The target is a VapC9 PIN-like domain-containing protein from Archaea.

Target sequence: MQKVLVDTCGWVAIVEAGLHLDQELSNLVGTFELVLLKSVEEELQEIQAQRAGTLLLDLLEKKSIQGEPPADAGNHTDDHLLALAKENSWPVITVDTGLKQRLVETGCQVIEVAQRRRLRMLK

Starting binder sequence: NRAARLIERLRRKGSRVSADDILELLELLWEMEEEGADPAEYEEAREMYLEAKEFNPFFRRLRSQ

Here is the predicted structure of the unmutated complex.
């Protein structure tokens, strides 16, 4: 069972693309489980509150388990994701260029949305 | 069935279709994928999703970020 971290922008990109989430992700990593951080949850709540939607976060919650960053990771979402990815060797779904660069530089795996309908492992 | 009811509801609402209505259709697509639904039915529903989100204000703002 592969744990996979999801960044706020990664989830938005997945939803916007309408891609075959379970098929695409299982093709990359096999049997998997998404990990939802509280900081990502809060960012999605902010997006929904400003744009009159409620299901964006609900869809992610139904497909994920809750995860917690290390106590010393601070409060920034990117730092939470990086700390857990590094500590556990868990891939991260994101489309944020800055976070992708930090993850690669740290030796962590990145999953990105490509061609607006596919997931791929960044190499 | 649930798919038929959702599609009919969206057709009745027309321009009143909300972001959550569209996201419910995405949830349906994922359920159809898990169940191994008929490819033709899946593709019809996916085309409806892609068309509906294209001009919805919520999704247009998501794309501009």

Every structure and binding effect described here is inferred by computation, and none has been measured.

## Design 1

Q: What does L23M/F59L do to the starting binder?

A: Predicted affinity falls sharply. In the starting design, binder L23 in helix 2 rests against target L55, L56 and L59, while binder F59 in helix 4 grazes target V15. The variant has no reliable pose. Flexible methionine may fit the leucine patch less well, but either substitution could be responsible.

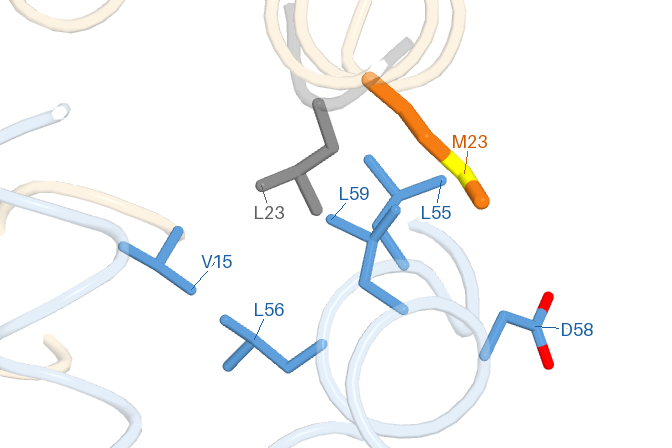
L23M near target L55, L56 and L59, with the old side chain gray, the new one orange and target residues blue. Here and below, any dashes link polar atoms that lie close in one sampled model; some don't hold up in repeat predictions, and the text doesn't count them.

## Design 2

Q: How does D20M/R46N compare with the starting design?

A: It is predicted to bind far worse. Binder D20 hydrogen-bonds to the backbone of target T54 and L55, and binder R46, in helix 3, to that of target G18. Methionine lacks aspartate's carboxylate and asparagine lacks arginine's reach, so both links may be lost, though the complex cannot be modelled with confidence.

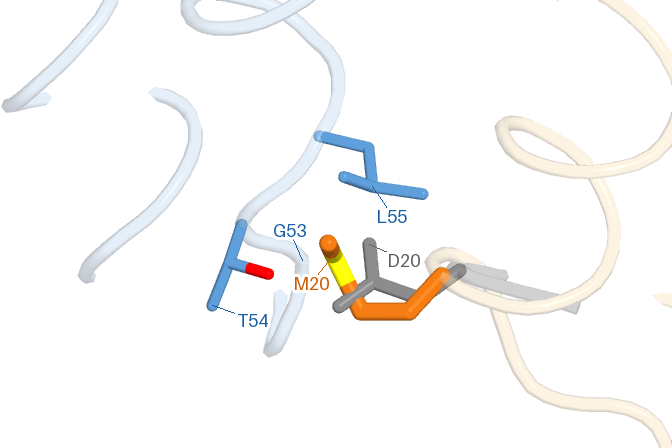
D20M overlaid on the earlier pose, beside target G53, T54 and L55.

## Design 3

Q: What follows from W30E, in helix 2?

A: The substitution is predicted to be severely damaging. Binder W30 lies against target W11, L21, L59 and K63 and hydrogen-bonds to the backbone of target L19. No dependable pose emerges with glutamate, which probably fills this largely hydrophobic site poorly and is costly to bury.

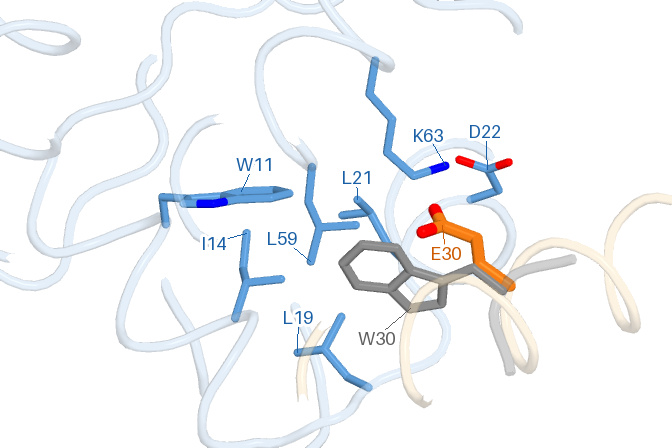
W30E overlaid on the earlier pose, among target W11, L19, L21, L59 and K63.

## Design 4

Q: How does N1S/Y42F fare?

A: Predicted affinity rises, and this design becomes the current lead. Binder position 1 has no lasting target contact as either residue. At position 42, phenylalanine leans on target H20 as tyrosine did, so the hydroxyl seems dispensable. Binder W30 gains contact with target I14, and binder E33 a hydrogen bond to the backbone of target D22, while binder E34 loses its salt bridge to target K63. Neither substitution can be credited alone.

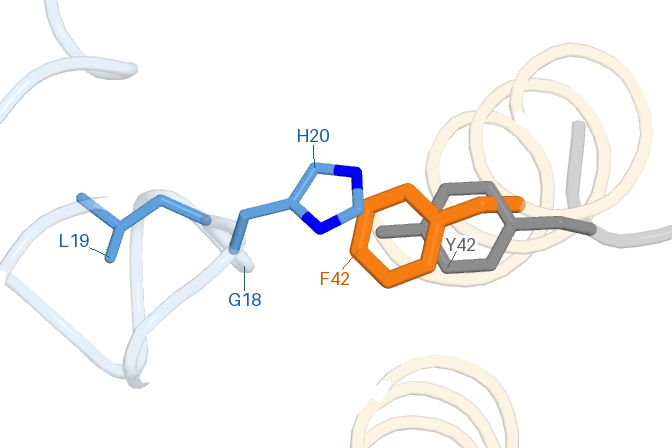
Y42F beside target G18, L19 and H20.

## Design 5

Q: What happens when E24D/E43K is added to the current lead?

A: Predicted affinity decreases. Binder position 24 only brushes target L55, before and after. Binder E43, in helix 3, forms a salt bridge with target R117, whereas K43 has no stable contact. The charge reversal is the likelier cause, although it is not tested separately.

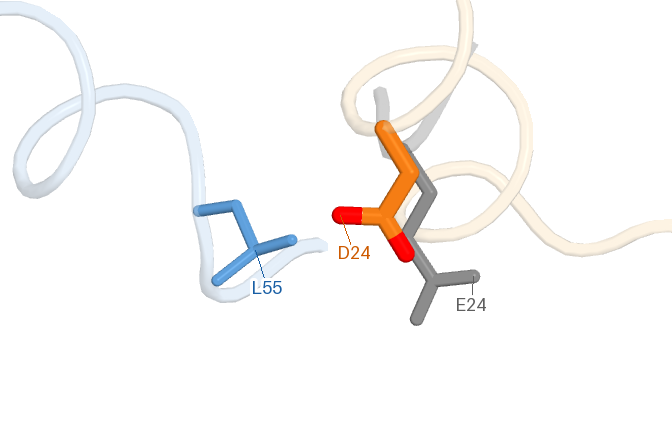
E24D beside target L55.

## Design 6

Q: What is the effect of L23M/W30L, both in helix 2?

A: The pair is predicted to diminish binding greatly. Binder L23 covers target L55 and L56, and binder W30 spans target W11, I14, L21, L59 and K63. The variant cannot be placed reliably. Leucine keeps position 30 hydrophobic but lacks the indole's breadth and hydrogen-bond donor. That may matter, but L23M also occurs in design 1 and could share the blame.

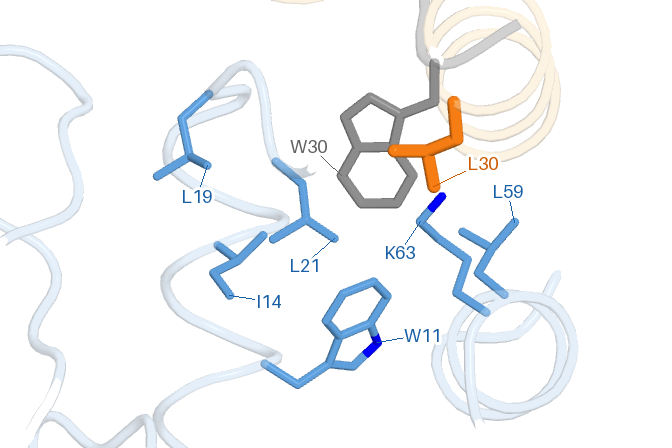
W30L among target W11, I14, L19, L21, L59 and K63.

## Design 7

Q: How does the current lead respond to E54D/R63Y?

A: Its predicted affinity drops steeply. Binder D54 gains a salt bridge to target R116 that E54 lacked. Binder R63 skims target E16, and Y63 only skims target E16 and R116. Elsewhere, binder W30 loses target I14 and L21, and binder E33 loses its hydrogen bond to target H20. These losses, or removing a positive charge near target E16, may outweigh the new bridge.

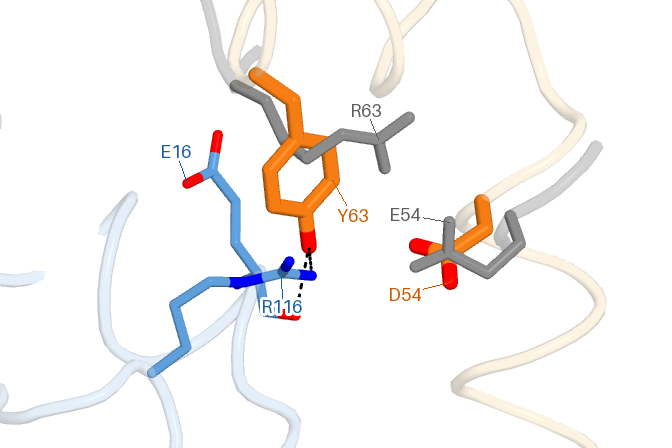
E54D/R63Y near target E16 and R116, with the old binder overlaid on the new pose.

## Design 8

Q: What does F59Q, in helix 4, do?

A: The design is predicted to bind much worse. Binder F59 lightly touches target V15 and E16, and Q59 keeps only the glancing contact with E16. So small a contact change does not explain the result. The ring may help hold the binder's own helices together.

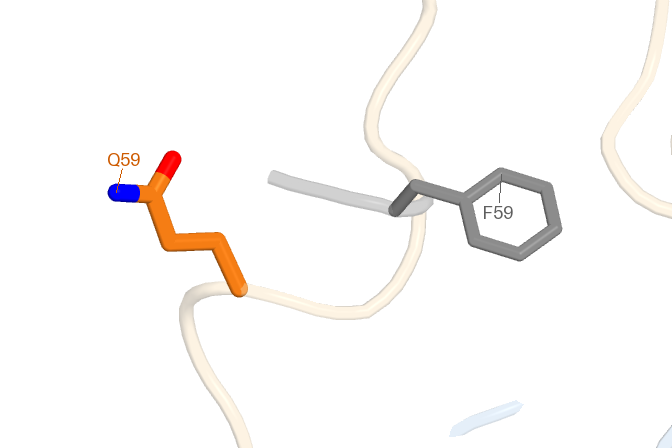
F59Q, with the old binder overlaid on the new pose and no target residue near enough to draw.

## Design 9

Q: How does P39E/R61A compare with the current lead?

A: It is predicted to be advantageous and becomes the current lead. Binder P39 has no persistent target contact, but E39 hydrogen-bonds to target H20. Binder R61 grazes target Q50, and A61 grazes target R51. The new bond may help, as may removing a positive charge near target R51, but their shares are unknown. Binder R46 loses its contact with target R117.

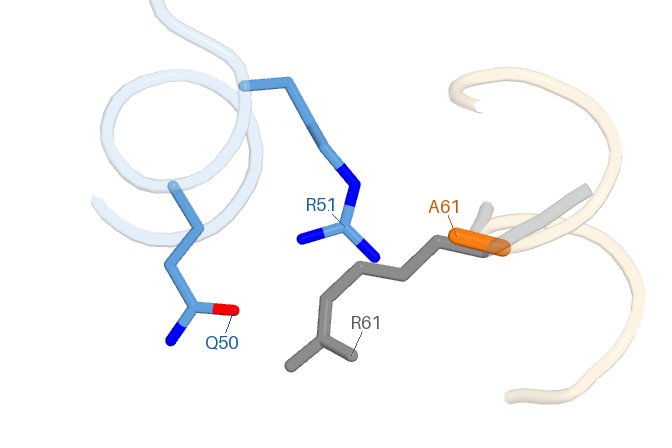
R61A near target Q50 and R51.

## Design 10

Q: What comes of D20T, in helix 2?

A: Predicted affinity falls. Binder D20 hydrogen-bonds to target T54 and to the backbone of target T54 and L55. T20 stays against target L55 but makes none of these bonds. A carboxylate can accept several hydrogen bonds where this target loop enters a helix, a role that threonine, like methionine in design 2, seems unable to fill.

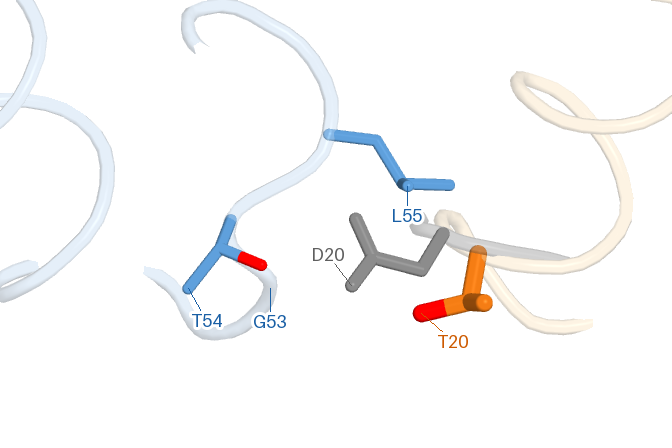
D20T beside target G53, T54 and L55.

## Design 11

Q: What does E27A change?

A: It is predicted to be tolerated, with affinity about the same, and is not carried forward. Binder E27 rests on target L59 and forms a salt bridge with target K62. Alanine keeps the first contact and gives up the second. The bridge appears to contribute little, or shifts in nearby packing make up for it.

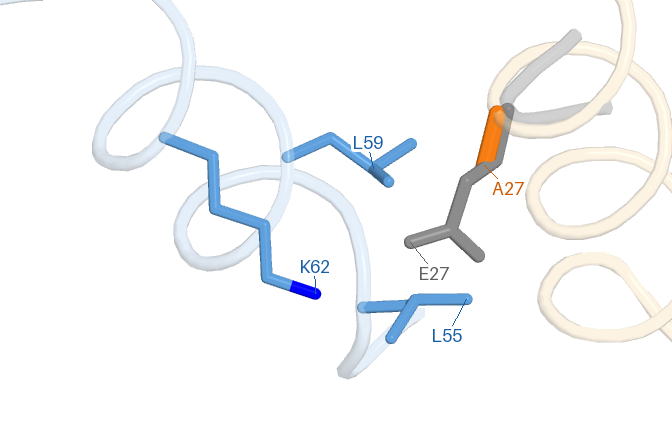
E27A near target L55, L59 and K62.

## Design 12

Q: How does K53L, in helix 3, fare?

A: It is predicted to diminish binding. Binder K53 makes both a salt bridge and a backbone hydrogen bond with target E16. Leucine still touches that residue but can form neither. These polar links seem worth more than relief from the lysine's like-charge proximity to target R116.

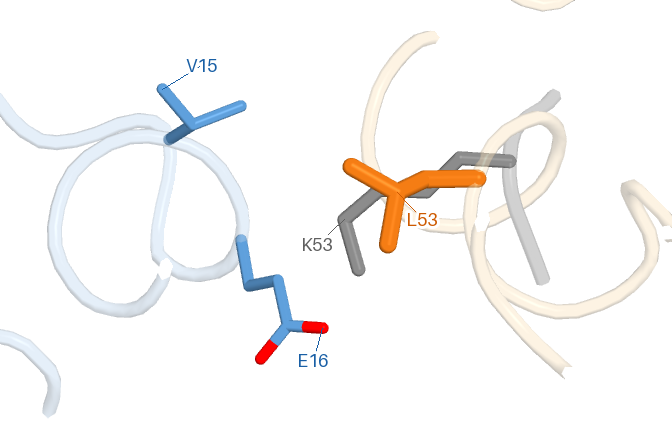
K53L beside target V15 and E16.

## Design 13

Q: What is the effect of F58L, in helix 4?

A: Predicted affinity decreases substantially. Binder F58 sits against target I47 and R51, whereas L58 reaches only R51. The salt bridge from binder R63 to target E16 also disappears. The larger, flat ring probably bridges this surface and helps seat the helix.

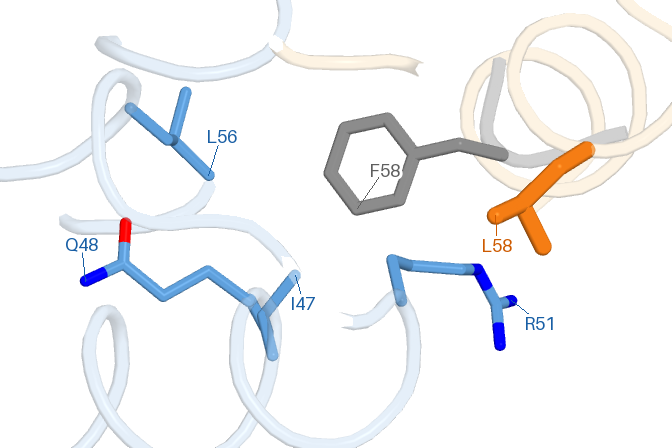
F58L among target I47, Q48, R51 and L56.

## Design 14

Q: What happens with L26E, in helix 2?

A: The design is predicted to bind far worse. Binder L26 makes a hydrophobic contact with target V15, and with glutamate no trustworthy pose is found. A charge pressed against valine would probably shed its water without gaining a partner.

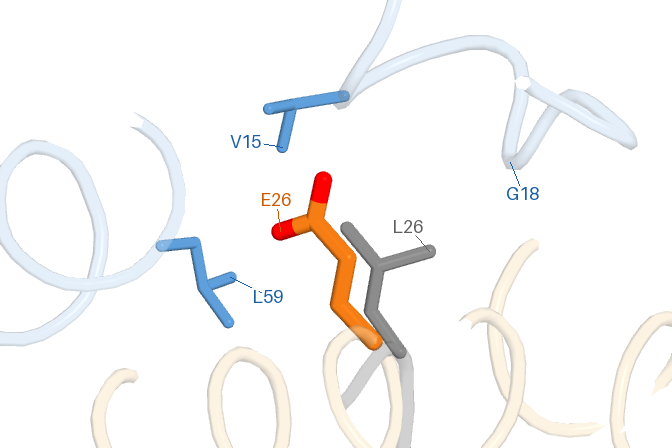
L26E overlaid on the earlier pose, near target V15, G18 and L59.

## Design 15

Q: How does E27R/L62V compare with the current lead?

A: The pair is predicted to be highly damaging. Binder E27 pairs with target K62, and binder L62, in helix 4, contacts target V12. The variant's pose is uncertain. Design 11 suggests that losing the salt bridge is not enough to explain this. Arginine may repel target K62, the shorter valine may leave a gap, or both.

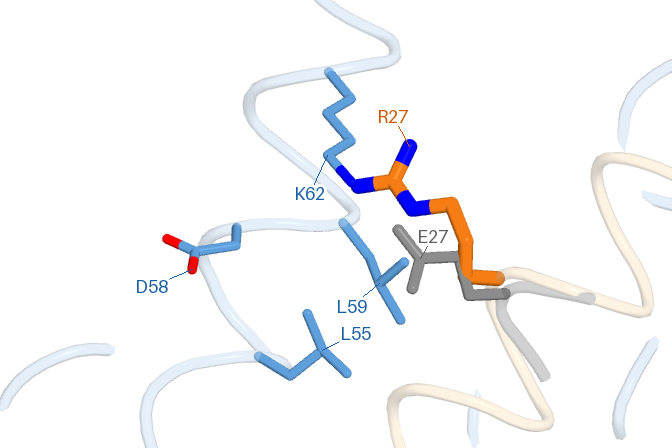
E27R overlaid on the earlier pose, near target L55, D58, L59 and K62.

## Design 16

Q: What does F58L/A61V do in helix 4?

A: Predicted affinity falls a long way. Binder L58 again misses target I47, although V61 meets target R51 more fully than A61 does. Binder K53 and R63 both lose their salt bridges to target E16. F58L alone gives a large predicted loss, and valine does not appear to rescue it.

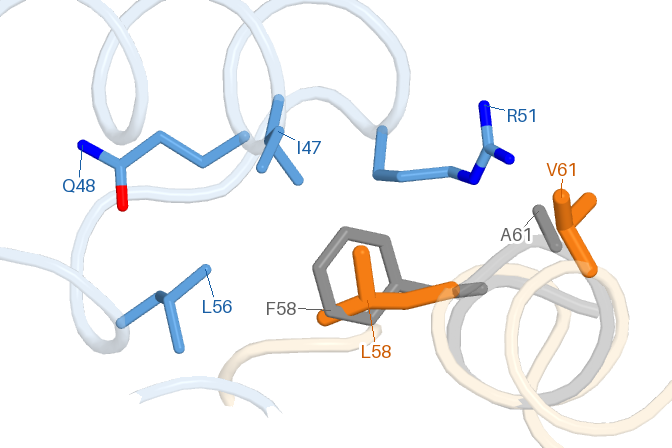
F58L/A61V among target I47, Q48, R51 and L56.

## Design 17

Q: What follows from E34M, in helix 2?

A: It is predicted to diminish binding severely. Binder E34 lies near the like-charged target D22, yet the neutral methionine yields no reliable pose. The current lead's contacts do not explain this. Glutamate can reach target K63 in some other designs, which might matter.

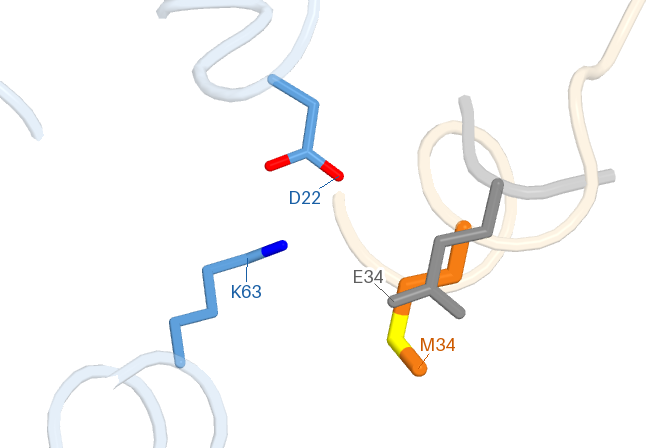
E34M near target D22 and K63.

## Design 18

Q: How does E33D, in helix 2, fare?

A: Predicted affinity increases greatly, making this design the current lead. Binder E33 hydrogen-bonds to target H20 and to the backbone of target D22 and Q23. D33 keeps these bonds, adds one to the backbone of target L21, and eases the like-charge approach to target D22. The shorter side chain seems to place its carboxylate better where this target helix begins.

Binder E34 also regains its salt bridge to target K63. Binder W30 shifts onto target L60, giving up target W11 and I14 and its bond to target L19.

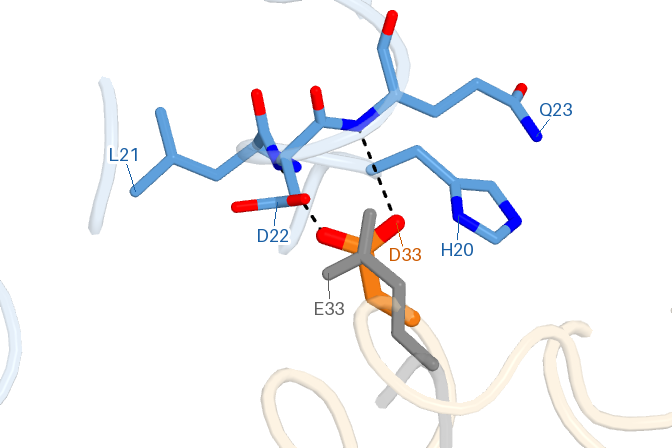
E33D beside target H20, L21, D22 and Q23.

## Design 19

Q: What does D20L/L62T do to the current lead?

A: The variant is predicted to bind much worse. Binder D20 hydrogen-bonds to target T54 and L55, while binder L62 nestles among target V12, I47 and L56. No convincing pose remains. Leucine cannot make aspartate's bonds, and threonine is small and polar for that hydrophobic patch, so either could be responsible.

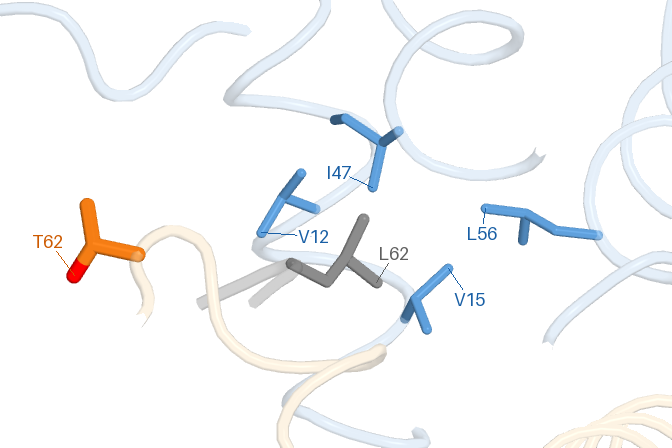
L62T overlaid on the earlier pose, among target V12, V15, I47 and L56.

## What the target wants

The best design overall is design 18, which carries N1S/E33D/P39E/Y42F/R61A. It is predicted to bind far better than the starting design, and its interface is modelled with confidence.

Final binder sequence: SRAARLIERLRRKGSRVSADDILELLELLWEMDEEGADEAEFEEAREMYLEAKEFNPFFRALRSQ

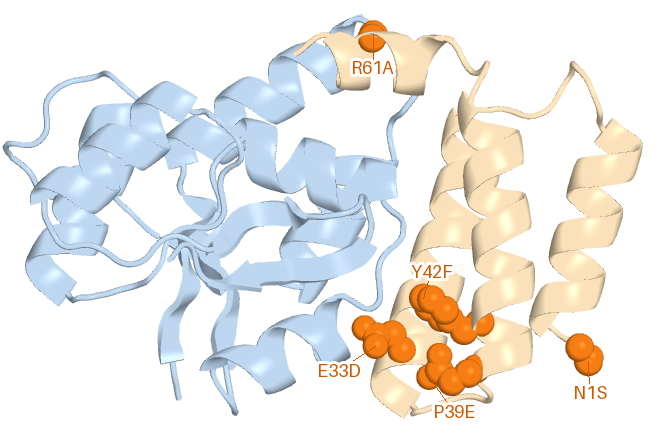
The final complex, with the target pale blue, the binder pale orange and the substituted side chains as orange spheres.

The predictions favor a hydrophobic center flanked by aspartates that hydrogen-bond to the target's backbone. Binder D20 serves target T54 and L55, and binder D33 serves target L21 through Q23. Between them, binder L26 meets target V15, and the broad ring of binder W30 covers target L21, L59 and L60. In helix 4, phenylalanine is favored at positions 58 and 59. Binder L23 and L62 also look worth keeping, though each is changed only alongside another substitution.

Around this center, the predictions favor binder K53 facing target E16 and glutamate at position 34. Evidence from paired substitutions also supports binder E39 and F42 by target H20, E43 by target R117, R46 by target G18 and A61 by target R51. Position 27 tolerates alanine.

The predictions argue against putting a negative charge at binder position 26 or 30, shrinking the ring at 58, making 59 polar, or removing the charge at 20, 34 or 53.